# Fitting a helical minibinder to a CBM-cenC domain-containing protein

A surface that mixes charged, polar and aromatic side chains poses an awkward chemical problem. A binder has to cover the greasy patches without stripping water from polar groups that it cannot pair. The site on this CBM-cenC domain-containing protein from Micromonosporaceae is such a surface, built from strands and their adjoining loops.

Target sequence: MKAFITTTLVAALLLSPGSAPADQPAADPSCTGQIHPNPGFERGTDGWEAGPRIVVLGDTTRPARTGRAYATFGGLDVTRSDLLRTTVTVPANCDLTVRFWVRTITTETSRGDYLNVGLAVTGIPPKTRFSLAFDGGPEWRQYSMSTGIAATERIATVSFFASETAGNGATAFDVDNVTFRLS

Starting minibinder, 68 residues: NREEGERILEELRRVAAEIIANPTRESLNRFLQLIAALARAAKGEQRSELNLEAFDLVEEIYDALKRQ

Folding the sequences together gives this model.
Amino acid sequence: MKAFITTTLVAALLLSPGSAPADQPAADPSCTGQIHPNPGFERGTDGWEAGPRIVVLGDTTRPARTGRAYATFGGLDVTRSDLLRTTVTVPANCDLTVRFWVRTITTETSRGDYLNVGLAVTGIPPKTRFSLAFDGGPEWRQYSMSTGIAATERIATVSFFASETAGNGATAFDVDNVTFRLS
Amino acid sequence: NREEGERILEELRRVAAEIIANPTRESLNRFLQLIAALARAAKGEQRSELNLEAFDLVEEIYDALKRQ
Repeated sequence: MKAFITTTLVAALLLSPGSAPADQPAADPSCTGQIHPNPGFERGTDGWEAGPRIVVLGDTTRPARTGRAYATFGGLDVTRSDLLRTTVTVPANCDLTVRFWVRTITTETSRGDYLNVGLAVTGIPPKTRFSLAFDGGPEWRQYSMSTGIAATERIATVSFFASETAGNGATAFDVDNVTFRLS
Repeated sequence: NREEGERILEELRRVAAEIIANPTRESLNRFLQLIAALARAAKGEQRSELNLEAFDLVEEIYDALKRQ
């Protein structure tokens, strides 16, 4: 029996021993462009802190939204938790808009499984956070969060955390095209 | 029952503080077991508030451990 409860947090502990200074360029004087190196998961988990089995290849019955890969959470009628997160630097005087798409495939008829989504920005409380439940529908839906503008450079962290329980039916949350645009 | 979820969340907070102060594999495993227990207790009508509170703790732990 694989201990569902140890994978994501233990993996995160073991994966993050140091810093990544090459990913923090000096402030860009123009607030434009998509700044995440792997928004569609086409480079596997590059640029992401992810446990195993989260980034997967689509097929003809369950295709990625674009390209070949997407992130998937849950969808097994077992008890487990999964975490996917990333960090980007937001230059001074820029807004950062994070957009992502979610497809929800479920056999549940009442709430039991959730995908929790959060945006945390240094120096700006409270965090933006919300949960998605089984009833999002099988078509891709777009969601959006933004940091706002500040006079100083900030660190933005985006996190996806799923928790599911055996015996409740199964809900899968598929995530693709997580873009980080300056404006 | 409804109070069970709140009791589990309080224990999650206590274990999270323990992990942040002195991380061990045992305390991390206990935290993950409590996450699973919360998911079981929060099934059905359980509010997203409890799940979001647990999510905040996960992020606090991760951030603290990443700085070490």

All structures and binding outcomes described here were computed rather than measured.

In the starting model, binder helix 3 made most of the contacts. Its Asn51 lay against target Tyr114, Leu52 against target Arg129 and Phe130, and Phe55 across the strands bearing target Asn116 and Phe161. Binder Asp56 and Asp63 formed salt bridges with target Arg129 and Arg85, respectively, while helix 2 reached target Thr79 and Thr165. Each round mutated the best binder so far, called the baseline, and was compared with it.

## Helix 2 and the start of helix 3

In round 1, Leu32Gln left the ranking essentially unchanged. The leucine, on helix 2, had no stable partner, whereas glutamine rested against target Arg80 and Ser81 in a shifted pose. The added contact brought no evident advantage, and the starting design remained the baseline.

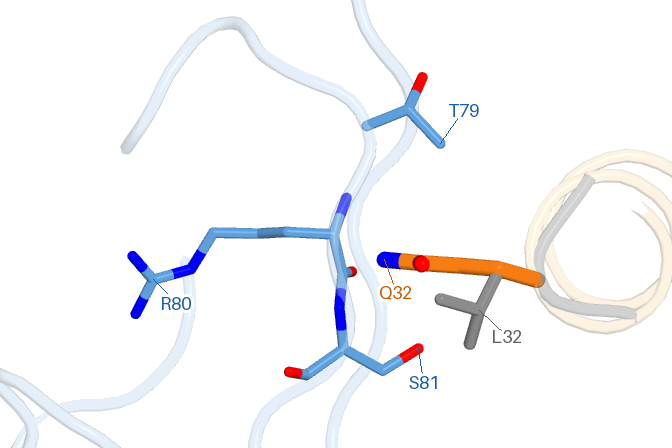
Leu32Gln near target Thr79, Arg80 and Ser81, with the old side chain gray, the new one orange and target residues blue. Dashes in these pictures mark polar contacts in a single prediction; some don't hold up in repeat predictions, and the text doesn't count them.

Round 2 combined Lys43Tyr with Leu52Lys and was predicted to bind worse. Binder Lys43 had sat in a loop without steady contact, while Leu52 had leaned on target Arg129 and Phe130. The variant could not be placed reliably and was dropped. A lysine beside that arginine might be repelled, although neither mutation was tested alone.

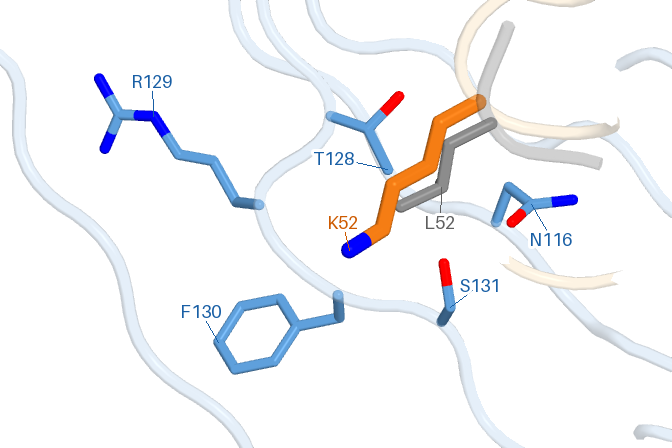
Leu52Lys beside target Arg129, Phe130 and Ser131.

Asn29Lys and Ser48Asp, in round 3, were expected to enhance affinity. Binder position 29 made no lasting contact in either form. Binder Ser48 had only grazed target Tyr114 and Ser131, but aspartate formed a salt bridge with target Arg111 as the pose shifted. That charge pairing seemed the likelier explanation, and both mutations entered the baseline.

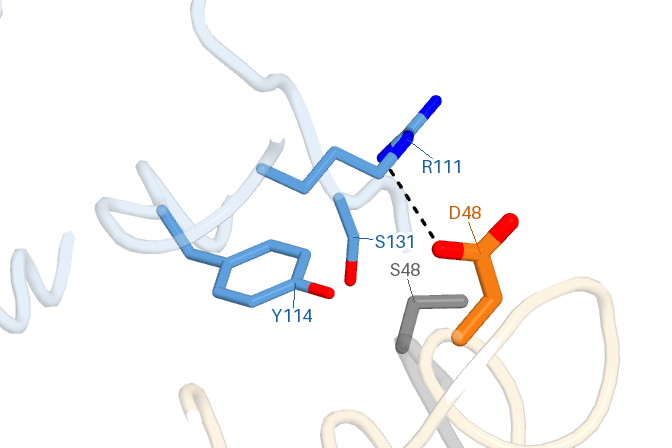
Ser48Asp with target Arg111, Tyr114 and Ser131.

Round 4 paired Leu32Gln with Arg47Ala and ranked higher. Binder position 32 traded light contact with target Ser81 and Phe161 for light contact with Thr79 and Ser81. Binder Arg47 had packed against target Tyr114 and hydrogen-bonded to it and to the backbone of target Arg111, but this brought two positive charges close together. Alanine merely brushed the tyrosine. Since Leu32Gln alone had been neutral on the earlier baseline, relief of repulsion may have outweighed the lost bonds. Both mutations were kept.

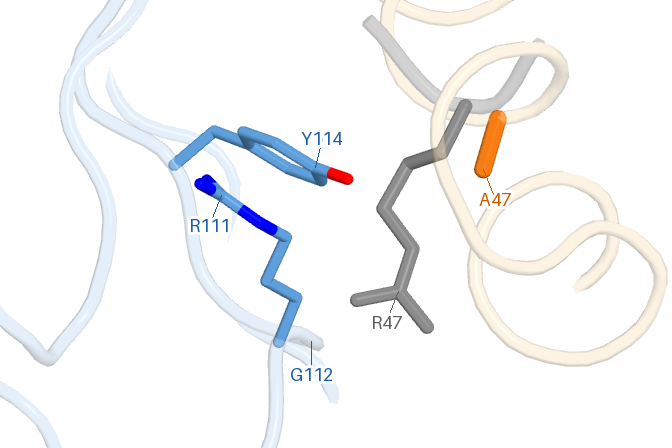
Arg47Ala next to target Arg111, Gly112 and Tyr114.

## Along the two contact helices

With Arg40Lys and Leu52Phe, the round 5 design was predicted to bind more weakly. Both positions kept their target partners, Thr165 for the first and Arg129 and Phe130 for the second. Elsewhere, binder Ala39 gained packing against target Tyr114, and binder Glu59 a salt bridge with target Arg129. However, binder Asp48 and Asn51 lost their hydrogen bonds to target Tyr114 and Asn116, and binder Asp56 stopped packing against target Arg129. The bulkier ring may have unsettled its neighbours, but the lysine could also have mattered. Neither was retained.

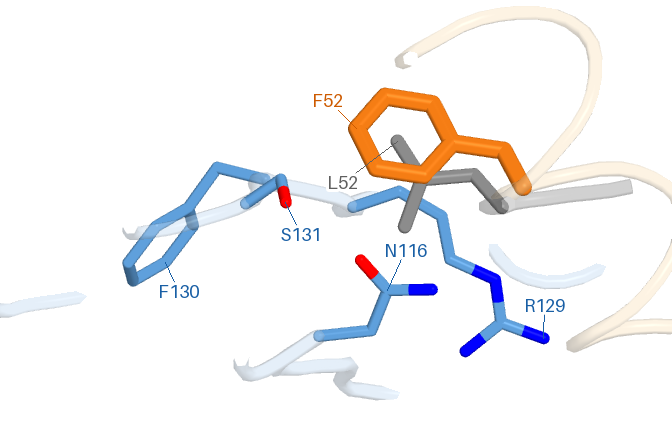
Leu52Phe among target Asn116, Arg129, Phe130 and Ser131.

Round 6, Ala36Tyr with Lys66His, ranked lower. Binder Ala36 had scarcely reached target Thr79 and Thr165, whereas tyrosine lay against Thr79 and Arg80. Histidine found no partner where binder Lys66 had paired with target Glu49. The pose moved, binder Ile35 left target Phe161, and binder Asp56 lost its salt bridge to target Lys127. The new packing apparently did not repay these losses, and the baseline stood.

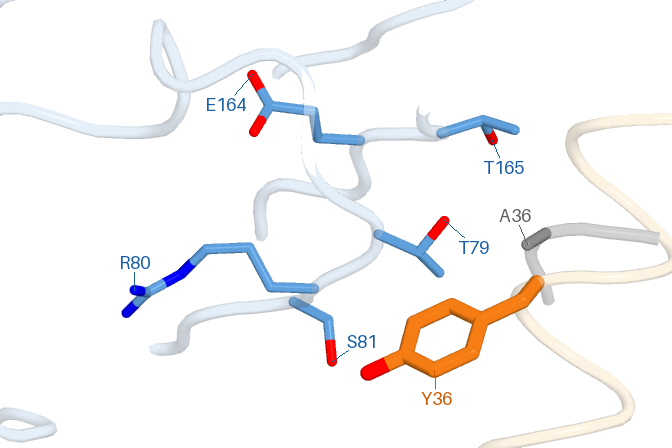
Ala36Tyr near target Thr79, Arg80 and Thr165.

In round 7, Leu52Glu and Phe55Leu were expected to reduce affinity sharply. Binder Leu52 had covered target Arg129 and Phe130, and binder Phe55 had spanned target Asn116, Val117, Gly118, Arg129, Ser159 and Phe161. No dependable pose emerged, and the pair was discarded. Burying a carboxylate in place of a hydrocarbon could be costly, though its effect could not be separated from that of the other mutation.

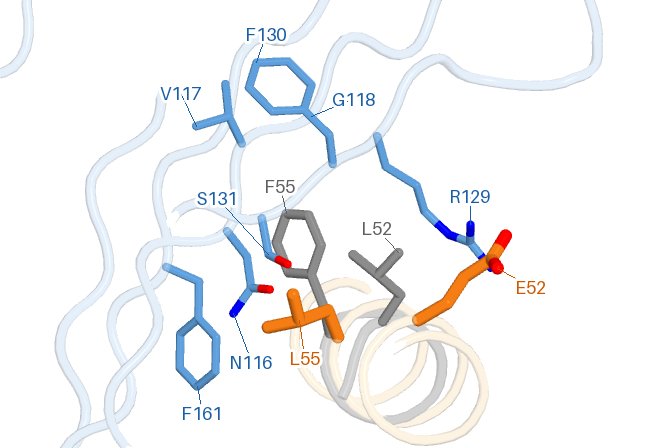
Leu52Glu and Phe55Leu with target Asn116, Arg129, Phe130 and Phe161.

Round 8 restored a starting residue through Lys29Asn and was predicted to bind better, becoming the baseline. Neither side chain held a steady contact, so direct interactions did not explain the result. Nearby, binder Gln32 gained packing against target Arg80 and a hydrogen bond to the backbone of target Ser81, suggesting an indirect effect. The reversal also supported Ser48Asp as the useful half of round 3.

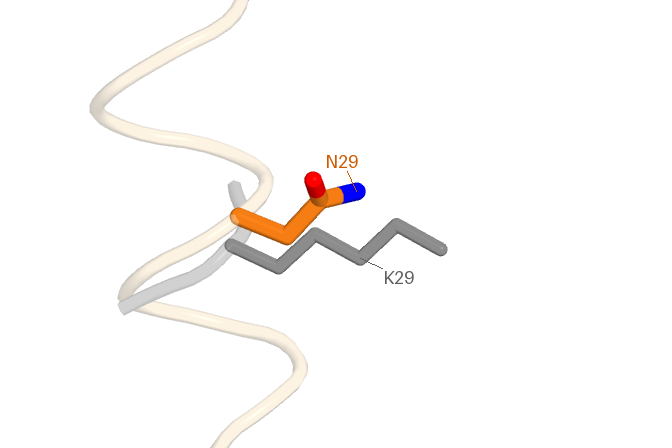
Lys29Asn, with no target residue close enough to be drawn.

## Helix 3 opposite target Arg111, Tyr114 and Asn116

Asp48Ile and Asn51Ile ranked far lower in round 9. Binder Asp48 had made a salt bridge to target Arg111 and a hydrogen bond to target Tyr114, while binder Asn51 had hydrogen-bonded to target Asn116. The isoleucines offered only packing, against target Ser131 and Tyr114. Other packing contacts came and went, and binder Glu59 lost its salt bridge to target Lys127. Hydrocarbon seemed a poor substitute for this polar network, and neither mutation was kept.

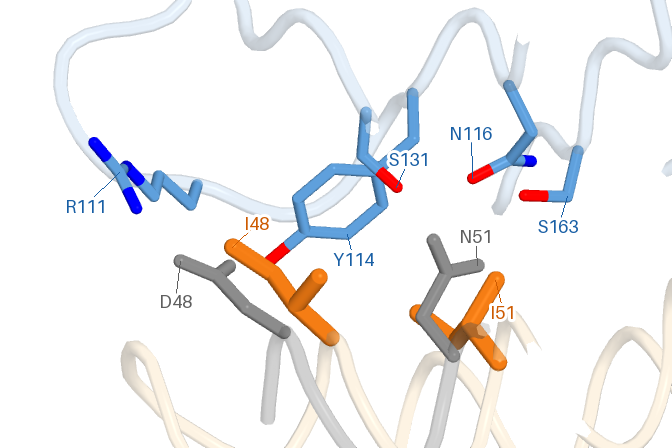
Asp48Ile and Asn51Ile facing target Arg111, Tyr114, Asn116 and Ser131.

For round 10, Arg40Glu with Asp48Asn, weaker binding was predicted. Glutamate only skimmed target Thr165, where the arginine had packed. Asparagine, similar to aspartate in shape but uncharged, gave up the salt bridge to target Arg111 and the hydrogen bond to target Tyr114. Binder Gln32 also lost its bond to the backbone of target Ser81. This fitted a preference for negative charge at binder position 48, without isolating it. The baseline was unchanged.

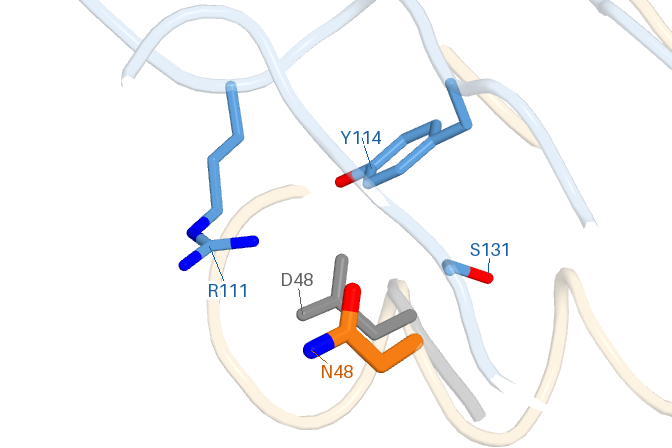
Asp48Asn beside target Arg111, Tyr114 and Ser131.

Round 11 introduced Asn51Glu and Asp63Leu and was predicted to bind much worse. Binder Asn51 had engaged target Tyr114 and Asn116, and binder Asp63 had paired with target Arg85. Leucine cannot form that salt bridge, and the longer, charged glutamate may have fitted poorly. The pose was too uncertain to check either idea, and the variant was set aside.

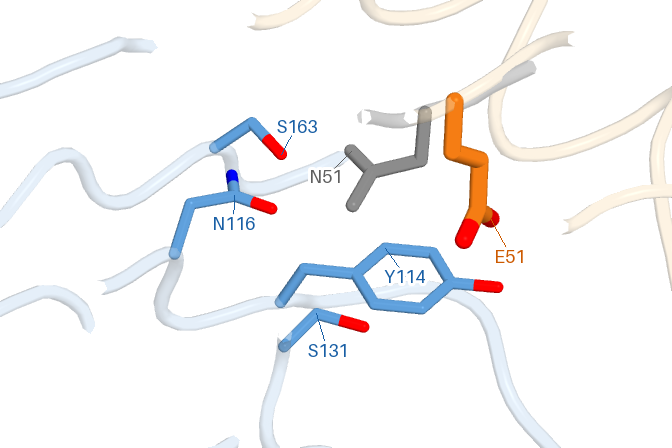
Asn51Glu near target Tyr114, Asn116, Ser131 and Ser163.

Leu52Phe with Phe55Leu, in round 12, ranked far below the baseline and was not adopted. The original residues had covered the patch from target Phe130 to Phe161, but the swapped pair gave no trustworthy pose. Because overall composition was unchanged, the placement of each shape probably mattered more than total hydrophobicity.

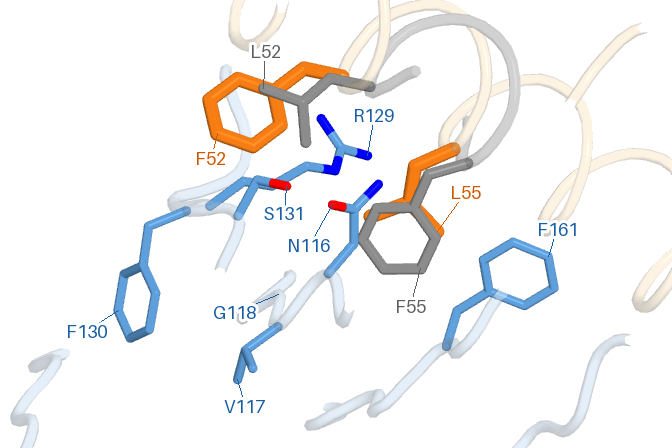
Leu52Phe and Phe55Leu with target Asn116, Arg129, Phe130 and Phe161.

In round 13, Asn51Gly alone was expected to reduce affinity greatly. It removed the side chain that had packed against target Tyr114 and hydrogen-bonded to target Asn116, leaving no reliably modelled complex. Glycine also tends to destabilize helices, so both contact and local structure may have suffered. The baseline kept Asn51.

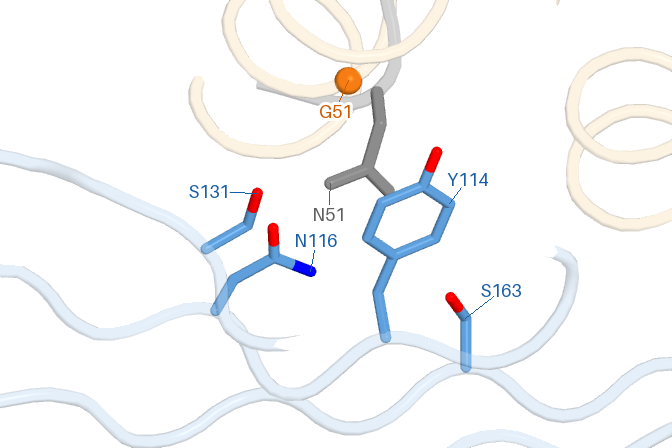
Asn51Gly opposite target Tyr114, Asn116, Ser131 and Ser163.

## The middle of helix 3

Round 14 made the single mutation Phe55Thr and was predicted to bind more tightly. The ring had spread broadly over the strands, whereas threonine kept contact with target Asn116 and Phe161 and added a hydrogen bond to Asn116. As the pose shifted, binder Asp48 settled against target Ser131 and binder Leu52 against target Asn116. Binder Ile35 left target Phe161, and binder Asp48 and Asn51 lost their earlier hydrogen bonds to target Tyr114 and Asn116. A small hydroxyl-bearing side chain may have suited this partly polar patch and let the helix reseat. Thr55 joined the baseline.

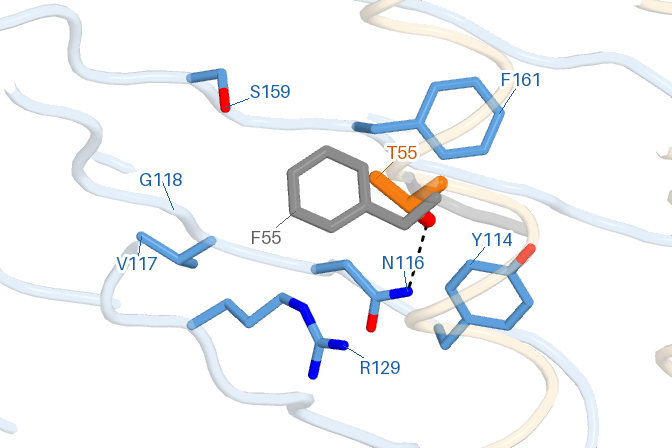
Phe55Thr over target Asn116, Ser159 and Phe161.

Lys43Gln and Asp56Tyr ranked much lower in round 15 and were not carried forward. Binder Lys43 had no regular partner, but binder Asp56 had formed salt bridges with target Lys127 and Arg129. Removing the acid from that basic pair was a plausible cause, though the variant lacked a credible pose and the mutations were not separated.

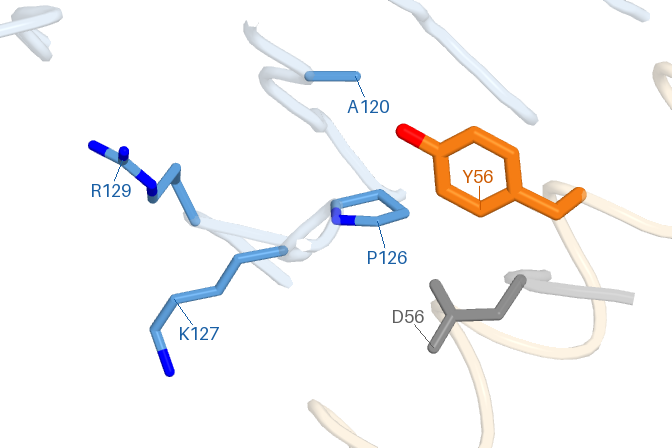
Asp56Tyr near target Pro126, Lys127 and Arg129.

## The interface as a whole

The best design came from round 14 and ranked far higher than the start. It carried Leu32Gln, Arg47Ala, Ser48Asp and Phe55Thr, and its interface was modelled with confidence.

Final sequence: NREEGERILEELRRVAAEIIANPTRESLNRFQQLIAALARAAKGEQADELNLEATDLVEEIYDALKRQ

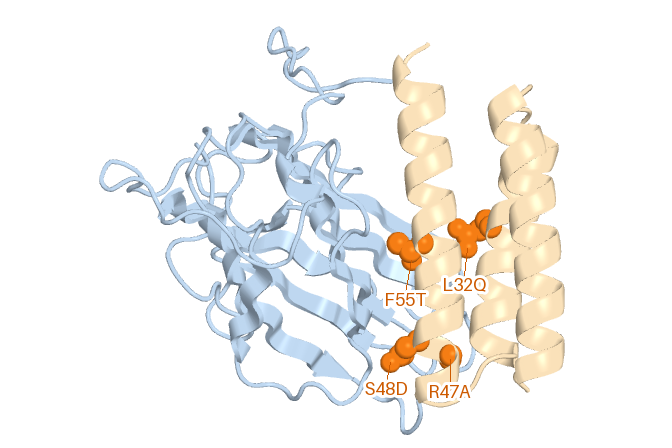
The final complex, with the target pale blue, the binder pale orange and side chains that differ from the start as orange spheres.

The predictions favored a helix 3 that presented acids to the target's basic residues: binder Asp48 to target Arg111, Asp56 to target Lys127 and Arg129, Glu59 to target Arg85 and Lys127, and Asp63 to target Arg85. Binder Lys66 supplied the opposite pairing with target Glu49.

Between these charges, they favored modestly sized side chains: an asparagine at binder position 51 against target Tyr114, a leucine at 52 against target Arg129 and Phe130, and a threonine at 55 bonded to target Asn116. Binder Val58 and Tyr62, never varied, covered target Phe161 and Leu83. From helix 2, Gln32 hydrogen-bonded to target Ser81 and Arg40 rested on target Thr165.

The predictions argued against glycine at binder position 51. Less certainly, because the evidence came from paired mutations, they also disfavored positive charge beside target Arg111, charged or aromatic residues at binder position 52, leucine at 55, and giving up salt bridges for extra packing.